Interviewer: The binder covers a helical surface of the ribonuclease E inhibitor RraB from the Acinetobacter calcoaceticus/baumannii complex, where hydrophobic side chains lie among charged and polar ones.

The target sequence, possibly one domain of the protein, is: PEIMQIISNNAVIENLEKHGDSLEIARPVDHWIYFKNKSDQAIFLELIKPLGFEIVQQNEIKDRTDSPYQLQISRIDHVNHHAIDTCTLQLWKFAQQVNAEYDGCLLYTS

The starting antibody Fv is: VH: EVQLQQPGPVLVKPGPSVKISCKASGFSLKARSIHWVKQSHGKSLEWIGLVETVFGFTYYNQQFKGKATLTVDTSSSTAYMDLNSLTSEDSAVYYCTRKGVDNPTFSVWGTGTTVTVSS VL: QIVLTQSPALMAASPGEKVTITCSVSSSISTSDLHWYQQKSETSPKPWIYGTSNLVSGVPVRFSGSGSGTSYSLTISSMEAEDAATYYCQQDAQLPYTFGGGTKLEIK

This is the structural model for those sequences.
């Protein structure tokens, strides 16, 4: 659960460092959360509203049986270990509270 | 029935503090945010801030930082706002409110508490 | 902070008249973050229109909302006596959340 999210974050950051990224520049960080119903999604969106994320898309994934409602959000963040762990664990905990699945984050290289 | 119950009107002197309760019934405060709004006579609504029940984080309108303190007790299903250092400018109706789940508006409003700060 | 300026502050309309209330926003916001409330005397505000143009359940179809960027409006196609109230726009695009100063609408 929480430890697995930190392990996943470390893998993302290590991959960036492996490709020569200094991690000094704030960049878009995308996150995916999956919900059982739209009501749980609305509650999650309320919890994160003060945090300044943009909604990239809200979809229903028809071949996903357990949690078909997908939310993709994005925010410009620094991607050092502390910042990314703090952000992702916060989102993970909010998702947990509404029985949603925090699937992970994607950092853009360029 | 989804409700936010607040105390009735209060009359207080300048200087001390007042603590306004906001008791939720008919829904769980788990994973929710309770917002507070001030409405002065003849003035618009002012958002004071919110408290969320997952981490206990608070977010304040800068105009109310230091004036209002927001807390929540999930075991009693009650949110609180403490207003300190009362002056006549604090005389207003104070609402607690919660966002709805069908749309992103403030759809559940407390009964309102009129605070009158006498001279 | 984002300032919402409503116009007019006070107006009156006869039954059947078209009413338009405007809300000017000091910086551009998403249409999903602009909402309208109706408040009658001695009561709390009621959600009325959300995300610029979506009517809250139970709101009569004579109401509509429109706008984008920095300019938004609420329209009543044909005024009825029950529509007399104060209307507020509200943004939740950024902290602190803010309300317009209100438009008091009276029946003639």
């Amino acid at each position: 659960p929480e430890i697995m999210q930190i392990i996943s974050n470390n893998a993302v950051i290590e991959n960036l460092e492996k490709h020569g990224d200094s991690l000094e520049i704030a960049r878009p960080v995308d996150h995916w959360i999956y919900f059982k119903n739209k009501s749980d999604q609305a509650i999650f969106l309320e919890l994160i509203k003060p945090l300044g994320f943009e909604i990239v898309q809200q979809n229903e994934i028809k071949d996903r049986t357990d949690s078909p409602y997908q939310l993709q959000i994005s925010r410009i963040d620094h991607v050092n270990h502390h910042a990314i762990d703090t952000c992702t664990l916060q989102l993970w905990k909010f998702a947990q509270q509404v029985n949603a699945e925090y699937d992970g984050c994607l950092l853009y290289t360029s | 029935e989804v409700q936010l119950q607040q105390p009735g009107p209060v009359l207080v002197k300048p200087g001390p503090s007042v603590k306004i309760s906001c008791k939720a019934s008919g829904f769980s405060l788990k994973a929710r945010s309770i917002h507070w709004v001030k409405q002065s006579h003849g003035k618009s609504l002012e958002w004071i801030g919110l408290v969320e029940t997952v981490f206990g984080f608070t977010y304040y309108n800068q105009q109310f930082k230091g004036k209002a303190t927001l807390t929540v007790d999930t075991s009693s299903s009650t949110a609180y706002m403490d207003l300190n250092s009362l002056t006549s400018e604090d005389s207003a109706v104070y609402y607690c409110t919660r966002k709805g789940v069908d749309n992103p508006t403030f759809s559940v409003w407390g009964t309102g508490t009129t605070v009158t700060v006498s001279s | 902070q984002i300032v919402l300026t409503q116009s007019p502050a006070l107006m009156a309309a006869s039954p059947g008249e078209k009413v338009t209330i405007t809300c000017s926003v000091s910086s551009s916001i998403s249409t999903s973050d602009l909402h309208w409330y109706q408040q009658k005397s001695e009561t709390s505000p009621k959600p009325w229109i959300y995300g610029t143009s979506n009517l809250v359940s139970g709101v009569p179809v004579r109401f509509s909302g429109s706008g984008s960027g920095t300019s938004y409006s609420l329209t009543i196609s044909s005024m009825e006596a029950e529509d007399a109230a104060t209307y507020y726009c509200q943004q939740d695009a950024q902290l602190p959340y803010t309300f317009g100063g209100g438009t008091k609408l009276e029946i003639k």

How should we read what follows?

Designer: Every structure and outcome here is computed, and none is an experimental measurement. H: and L: mark the binder's heavy and light chains, while target residues have no prefix. Numbering runs sequentially along each chain. Each candidate is made from the working design, the best so far, and compared with it.

Interviewer: Take H:Ala31→Leu, in CDR-H1. The alanine only grazes Ile43, Leu47, Gln97 and Val98. What happens?

Designer: The replacement is predicted to weaken binding, so alanine stays. Leucine does rest against Gln97, but its bulk may be awkward among the other neighbours.

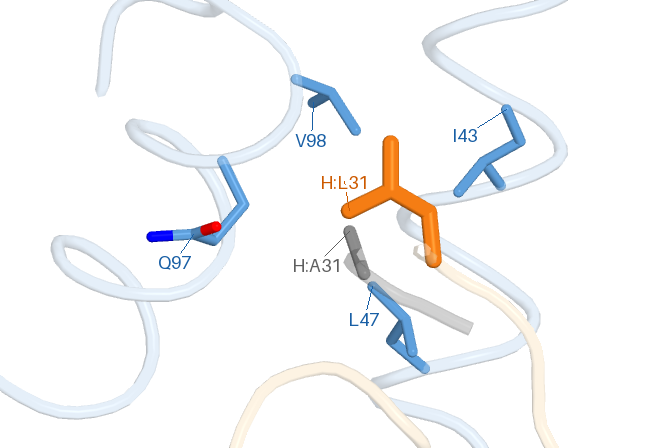
H:Ala31→Leu beside Ile43, Leu47, Gln97 and Val98, with the old side chain gray, the new one orange and target residues blue. Only one of the repeated predictions is pictured each time, with dashes for its possible hydrogen bonds; the text counts only contacts that most of the models share.

Interviewer: In CDR-H2, H:Phe55 lies against Gln90, Lys93 and Phe94. What about H:Phe55→Tyr?

Designer: It is predicted to weaken binding greatly, and no reliable bound arrangement emerges. Tyrosine adds only a hydroxyl, so I infer that this spot lacks either the room or a hydrogen-bond partner for it.

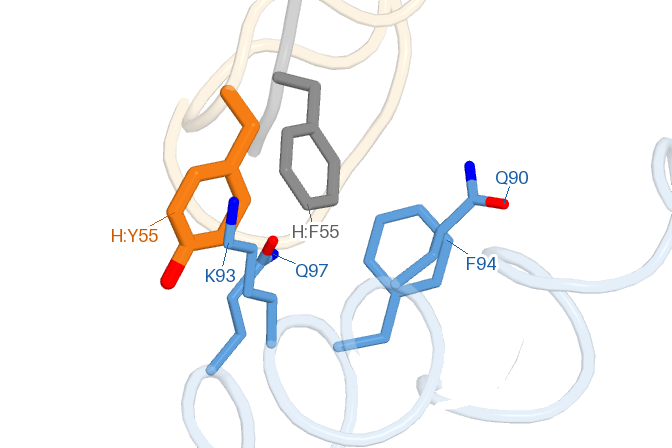
H:Phe55→Tyr with Gln90, Lys93, Phe94 and Gln97.

Interviewer: One candidate pairs H:Lys99→Thr with H:Thr105→Gly in CDR-H3. The lysine leans on Glu46, while H:Thr105 has no lasting target contact.

Designer: Together they are predicted to weaken binding, and neither is kept. H:Thr99 touches Glu46 and hydrogen-bonds to it, but the backbone hydrogen bond from H:Ser33 to Glu46 disappears. H:Gly105 makes no consistent contact. The lost positive charge or a floppier loop could be responsible; the pairing leaves that open.

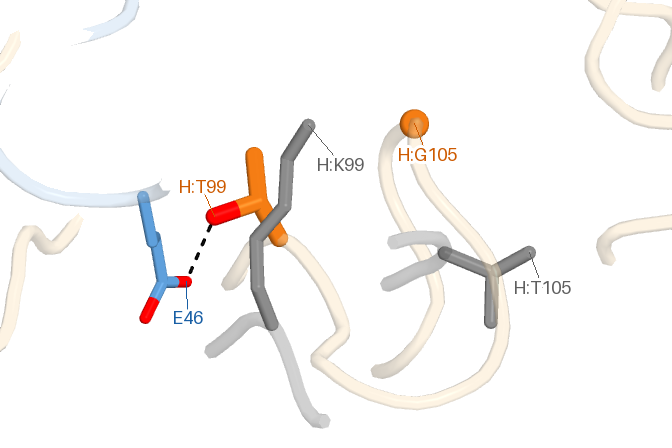
H:Lys99→Thr and H:Thr105→Gly, shown with Glu46.

Interviewer: H:Arg32, in CDR-H1, sits against Ile43 and forms a salt bridge with Glu46. How does H:Arg32→Glu fare?

Designer: Predicted binding weakens sharply, and the binder cannot be placed with confidence. The charge reversal probably turns attraction to Glu46 into repulsion.

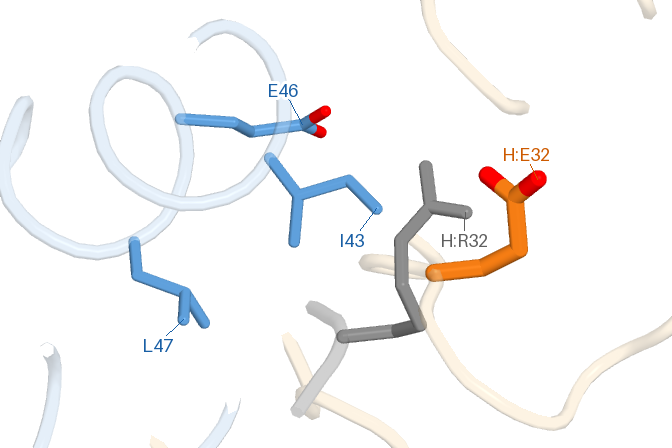
H:Arg32→Glu near Ile43, Glu46 and Leu47.

Interviewer: And H:Leu50→Pro, in CDR-H2, where the leucine just brushes the target's Pro50?

Designer: That is predicted to weaken binding severely, leaving the bound position uncertain. So light a contact hardly explains the loss. Proline restricts the backbone and lacks an amide hydrogen, so it may distort the strand supporting the loop.

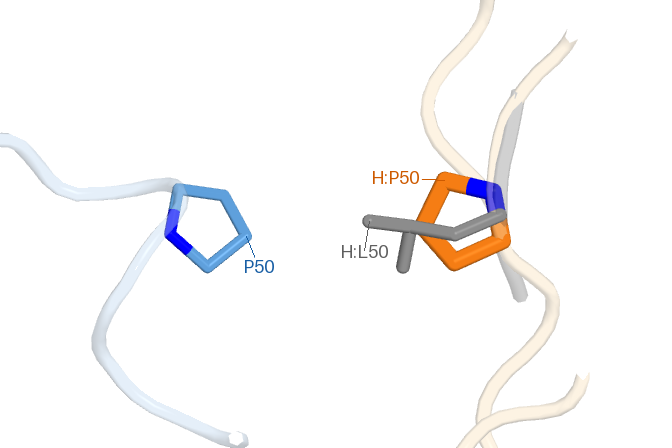
H:Leu50→Pro laid onto the earlier design's pose, with the target's Pro50.

Interviewer: H:Tyr59, also in CDR-H2, rests on Pro50 and Leu51. What does H:Tyr59→Trp do?

Designer: It is predicted to strengthen binding, and this candidate becomes the working design. Tryptophan meets the same two residues, and its broader ring may cover their nonpolar surface more fully.

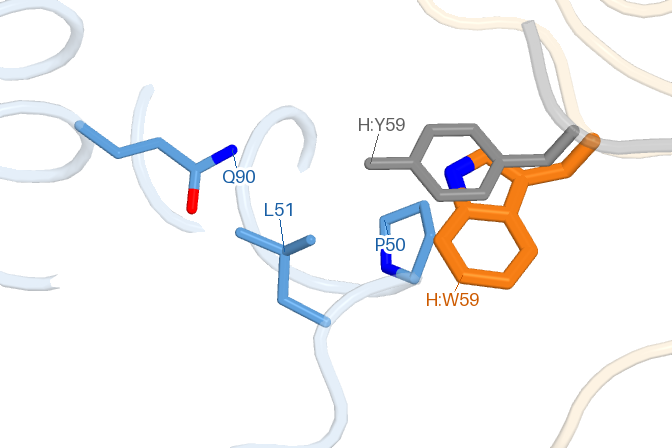
H:Tyr59→Trp with Pro50, Leu51 and Gln90.

Interviewer: Next is H:Arg32→Gly, at the arginine that reaches Ile43 and Glu46.

Designer: The prediction is much weaker binding, with no trustworthy placement on the target. Glycine removes the side chain that makes the salt bridge, and it may also loosen CDR-H1.

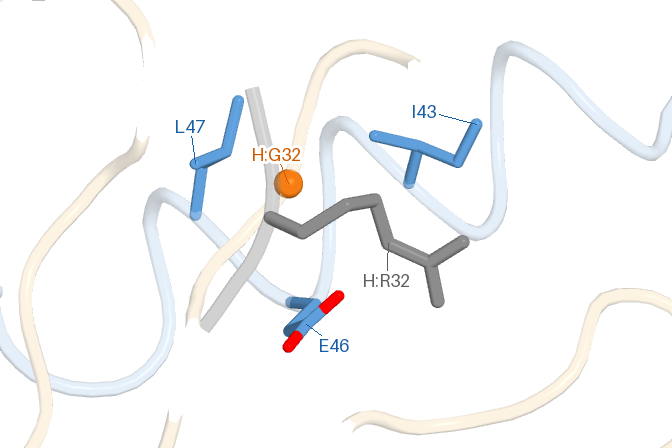
H:Arg32→Gly near Ile43, Glu46 and Leu47.

Interviewer: What about H:Arg32→Ser, starting from those same contacts?

Designer: Serine is also predicted to weaken binding, though less drastically, so arginine remains. The new residue merely skims Leu47. In this setting the arginine's contacts seem useful, and serine perhaps preserves the loop's shape better than glycine does.

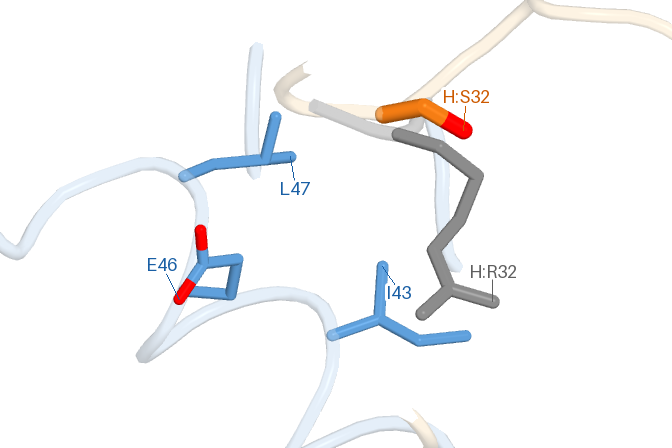
H:Arg32→Ser near Ile43, Glu46 and Leu47.

Interviewer: Now H:Phe57→Gln comes with H:Trp59→Tyr in CDR-H2. The phenylalanine scarcely reaches Gln90, and the tryptophan covers Pro50 and Leu51.

Designer: The pair is predicted to strengthen binding, and both replacements enter the working design. H:Gln57 has no stable target contact, H:Tyr59 rests on Pro50, and H:Val101 in CDR-H3 shifts from Ile43 to Ser39. With tyrosine restored, H:Gln57 is the only difference from the start, so it accounts for the gain over that design. Its contacts do not explain why.

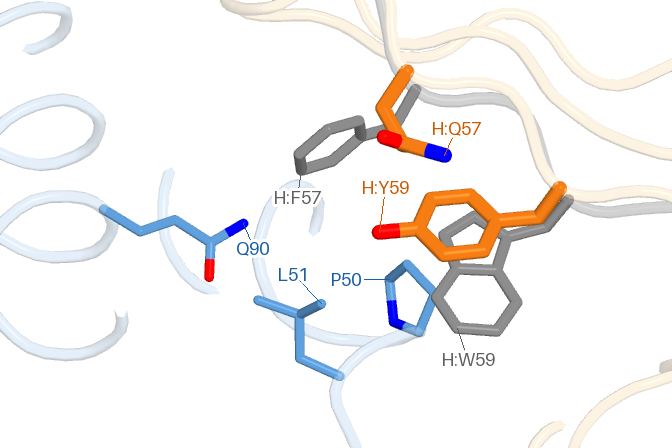
H:Phe57→Gln and H:Trp59→Tyr with Pro50, Leu51 and Gln90.

Interviewer: In CDR-L3, L:Tyr97 lightly touches Lys49 and Pro50. What follows from L:Tyr97→Phe?

Designer: Binding is predicted to weaken greatly, so tyrosine is retained. Phenylalanine settles against Lys49 and H:Val101 regains Ile43, neither of which accounts for the loss. The hydroxyl might help organize the binder's own loops.

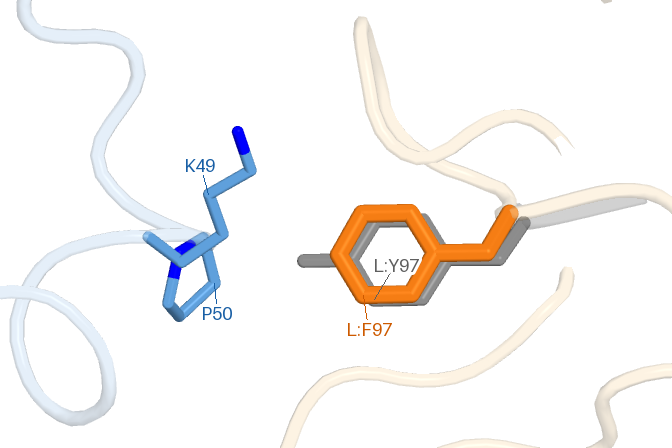
L:Tyr97→Phe beside Lys49 and Pro50.

Interviewer: H:Ser33, in CDR-H1, lies against Glu46 and makes a backbone hydrogen bond to it. How about H:Ser33→Val?

Designer: Valine is predicted to strengthen binding and joins the working design. It nestles against Glu46 and Leu47, suggesting that a compact nonpolar group suits this site. Elsewhere, H:His35 gains a hydrogen bond to Glu46, H:Gln57 gains one to Gln90, and H:Ala31 settles on Gln97. The serine's backbone bond goes, H:Arg32 loses its Ile43 packing and Glu46 salt bridge, and L:Asp33 loses its salt bridge with Lys49. The benefit may come from this whole rearrangement.

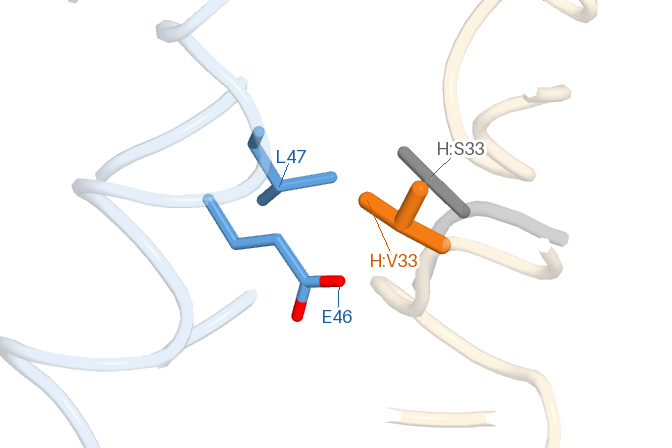
H:Ser33→Val with Glu46 and Leu47.

Interviewer: H:Arg32 now only grazes Ile43 and Leu47. What does H:Arg32→Ala do?

Designer: Predicted binding is essentially unchanged, and the working design keeps arginine. Alanine brushes Leu47, and the hydrogen bond between H:Gln57 and Gln90 is lost. With its salt bridge already gone, the arginine probably has little left to contribute.

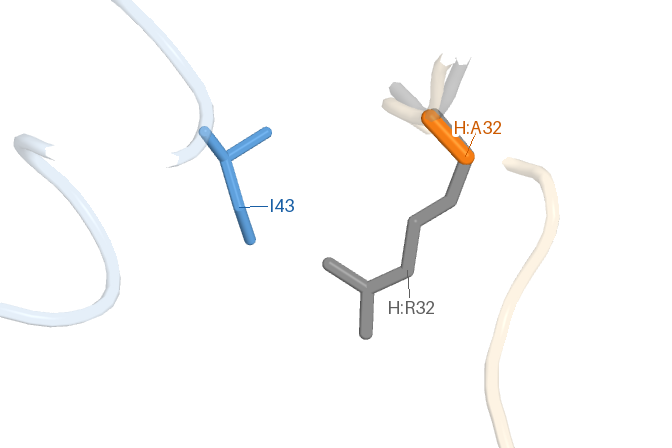
H:Arg32→Ala near Ile43.

Interviewer: Then H:Val33→His, where the valine sits against Glu46 and Leu47?

Designer: It is predicted to weaken binding substantially. Histidine hydrogen-bonds to the backbone of both residues and presses on Leu47 and Pro50. The salt bridges from H:Arg32 and L:Asp33 return, and L:Asp92 packs against Lys49. However, hydrogen bonds vanish from H:His35 to Glu46, H:Gln57 to Gln90, and the L:Ala93 backbone to Lys49. The larger, polar ring seems to force a less favorable fit despite its new bonds.

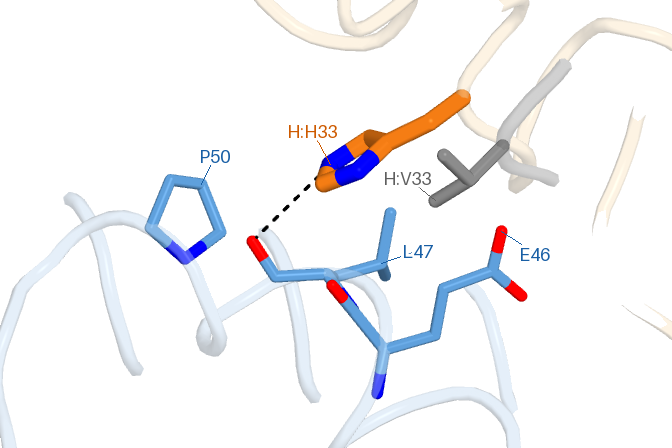
H:Val33→His with Glu46, Leu47 and Pro50.

Interviewer: L:Leu95, in CDR-L3, lies across Lys49 and Pro50. What is the result of L:Leu95→Ala?

Designer: Weaker binding is predicted, so leucine stays. Alanine makes no lasting target contact, and the hydrogen bonds from H:Gln57 and L:Ala93 are lost. H:Tyr59 picks up Leu51 and L:Asp92 leans on Lys49, but these apparently cannot replace the leucine's nonpolar coverage.

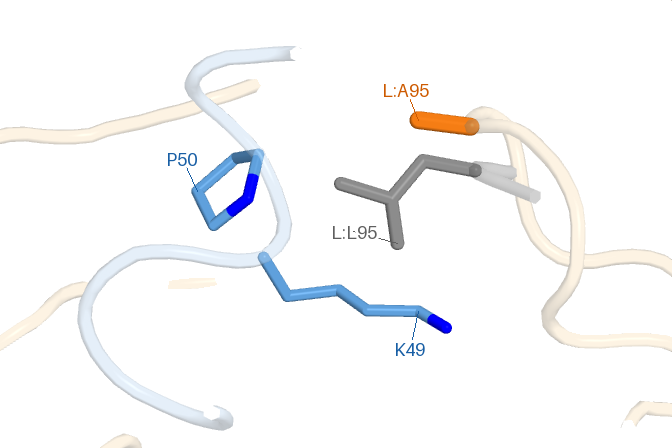
L:Leu95→Ala beside Lys49 and Pro50.

Interviewer: Consider H:Val33→Lys with H:Gln57→Ser. The valine contacts Glu46 and Leu47, and the glutamine hydrogen-bonds to Gln90.

Designer: This candidate is predicted to weaken binding severely and has no dependable bound structure. Lysine may be too long and charged for the valine's place, and serine may fall short of Gln90, but their effects cannot be separated.

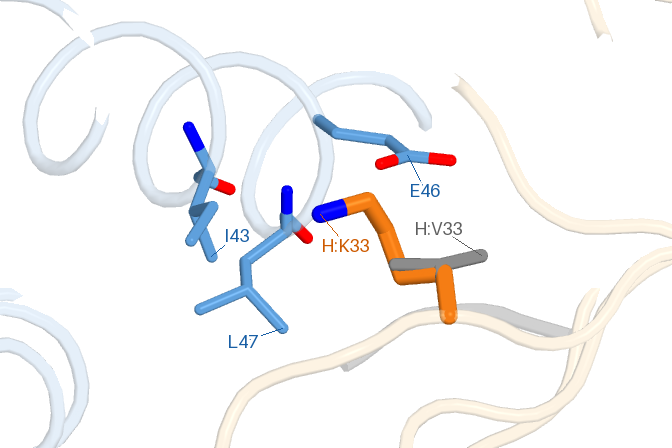
H:Val33→Lys laid onto the earlier design's pose, with Ile43, Glu46 and Leu47.

Interviewer: In the working design, H:Leu50 now rests on the target's Pro50. What about H:Leu50→Trp?

Designer: Tryptophan is predicted to weaken binding and is not kept. It reaches Lys49 as well as Pro50, while H:Gln57 loses its bond to Gln90. The large ring may nudge CDR-H2 out of position.

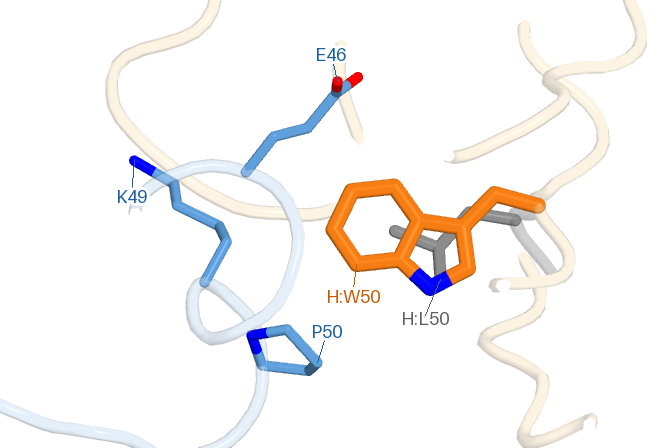
H:Leu50→Trp with Glu46, Lys49 and Pro50.

Interviewer: Another candidate combines H:Arg32→Trp with L:Gln94→Leu in CDR-L3. The arginine skims Ile43 and Leu47, and the glutamine just reaches Lys49.

Designer: The combination is predicted to weaken binding, so neither carries forward. H:Trp32 lies against Ile43, while L:Leu94 only brushes Lys49. These contacts offer no clear cause, and either replacement could be responsible.

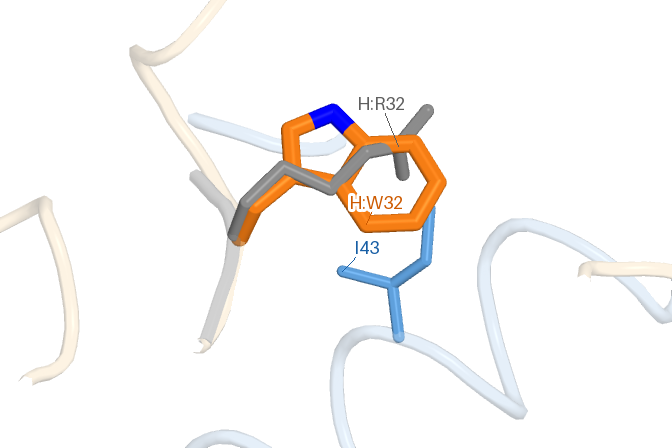
H:Arg32→Trp near Ile43.

Interviewer: L:Asp92, in CDR-L3, makes a backbone hydrogen bond to Lys49. How does L:Asp92→Glu fare?

Designer: It is predicted to leave binding about the same, and aspartate remains. Glutamate keeps both the backbone bond and the negative charge, which probably explains why its extra length matters little.

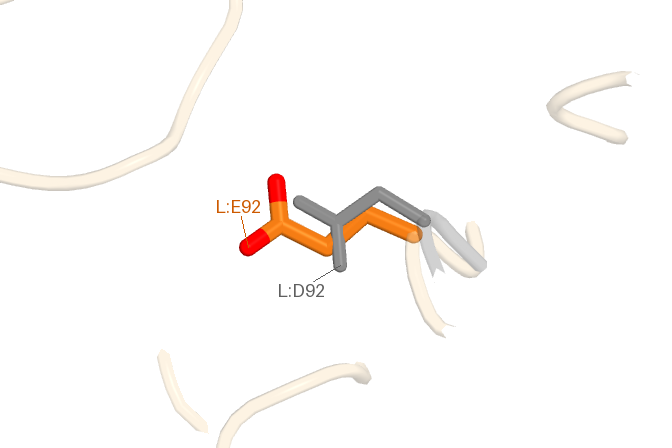
L:Asp92→Glu, with no target residue close enough to be drawn.

Interviewer: Which design is best overall?

Designer: The one carrying H:Ser33→Val and H:Phe57→Gln. Together they are predicted to strengthen binding greatly over the start, and the interface is modelled with confidence.

Its sequence is: VH: EVQLQQPGPVLVKPGPSVKISCKASGFSLKARVIHWVKQSHGKSLEWIGLVETVFGQTYYNQQFKGKATLTVDTSSSTAYMDLNSLTSEDSAVYYCTRKGVDNPTFSVWGTGTTVTVSS VL: QIVLTQSPALMAASPGEKVTITCSVSSSISTSDLHWYQQKSETSPKPWIYGTSNLVSGVPVRFSGSGSGTSYSLTISSMEAEDAATYYCQQDAQLPYTFGGGTKLEIK

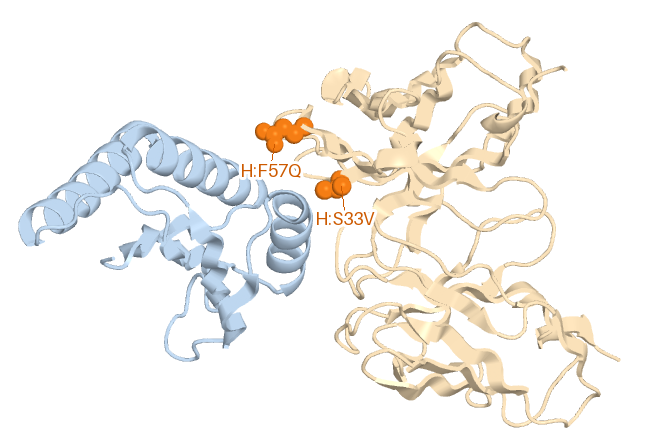
The whole final complex, with the target pale blue, the binder pale orange and side chains that differ from the start as orange spheres.

Interviewer: So what does this target want from a binder?

Designer: Around Glu46 and Leu47, the predictions favor a compact nonpolar residue, H:Val33, with H:His35 supplying a hydrogen bond and H:Lys99 alongside the glutamate. H:Arg32 appears valuable while it forms a salt bridge there, but dispensable once valine is present.

At Lys49 and Pro50, they favor medium-sized hydrophobic side chains, H:Leu50 and L:Leu95, together with an aromatic ring such as H:Tyr59 and the hydroxyl-bearing L:Tyr97. L:Asp92 and L:Ala93 hold Lys49 through backbone hydrogen bonds, and glutamate can stand in for that aspartate.

Across Gln90, Lys93, Phe94 and Gln97, the favored design packs with H:Glu52, H:Val54, the plain aromatic ring of H:Phe55 and the small H:Ala31. The polar H:Gln57 is preferred to phenylalanine.

The predictions argue against extra bulk at H:Ala31, H:Val33 or H:Leu50, proline at H:Leu50, an acid or glycine at H:Arg32, adding a hydroxyl to H:Phe55, removing one from L:Tyr97, and shortening L:Leu95. On this surface they seem to favor a close fit of size and shape over additional salt bridges.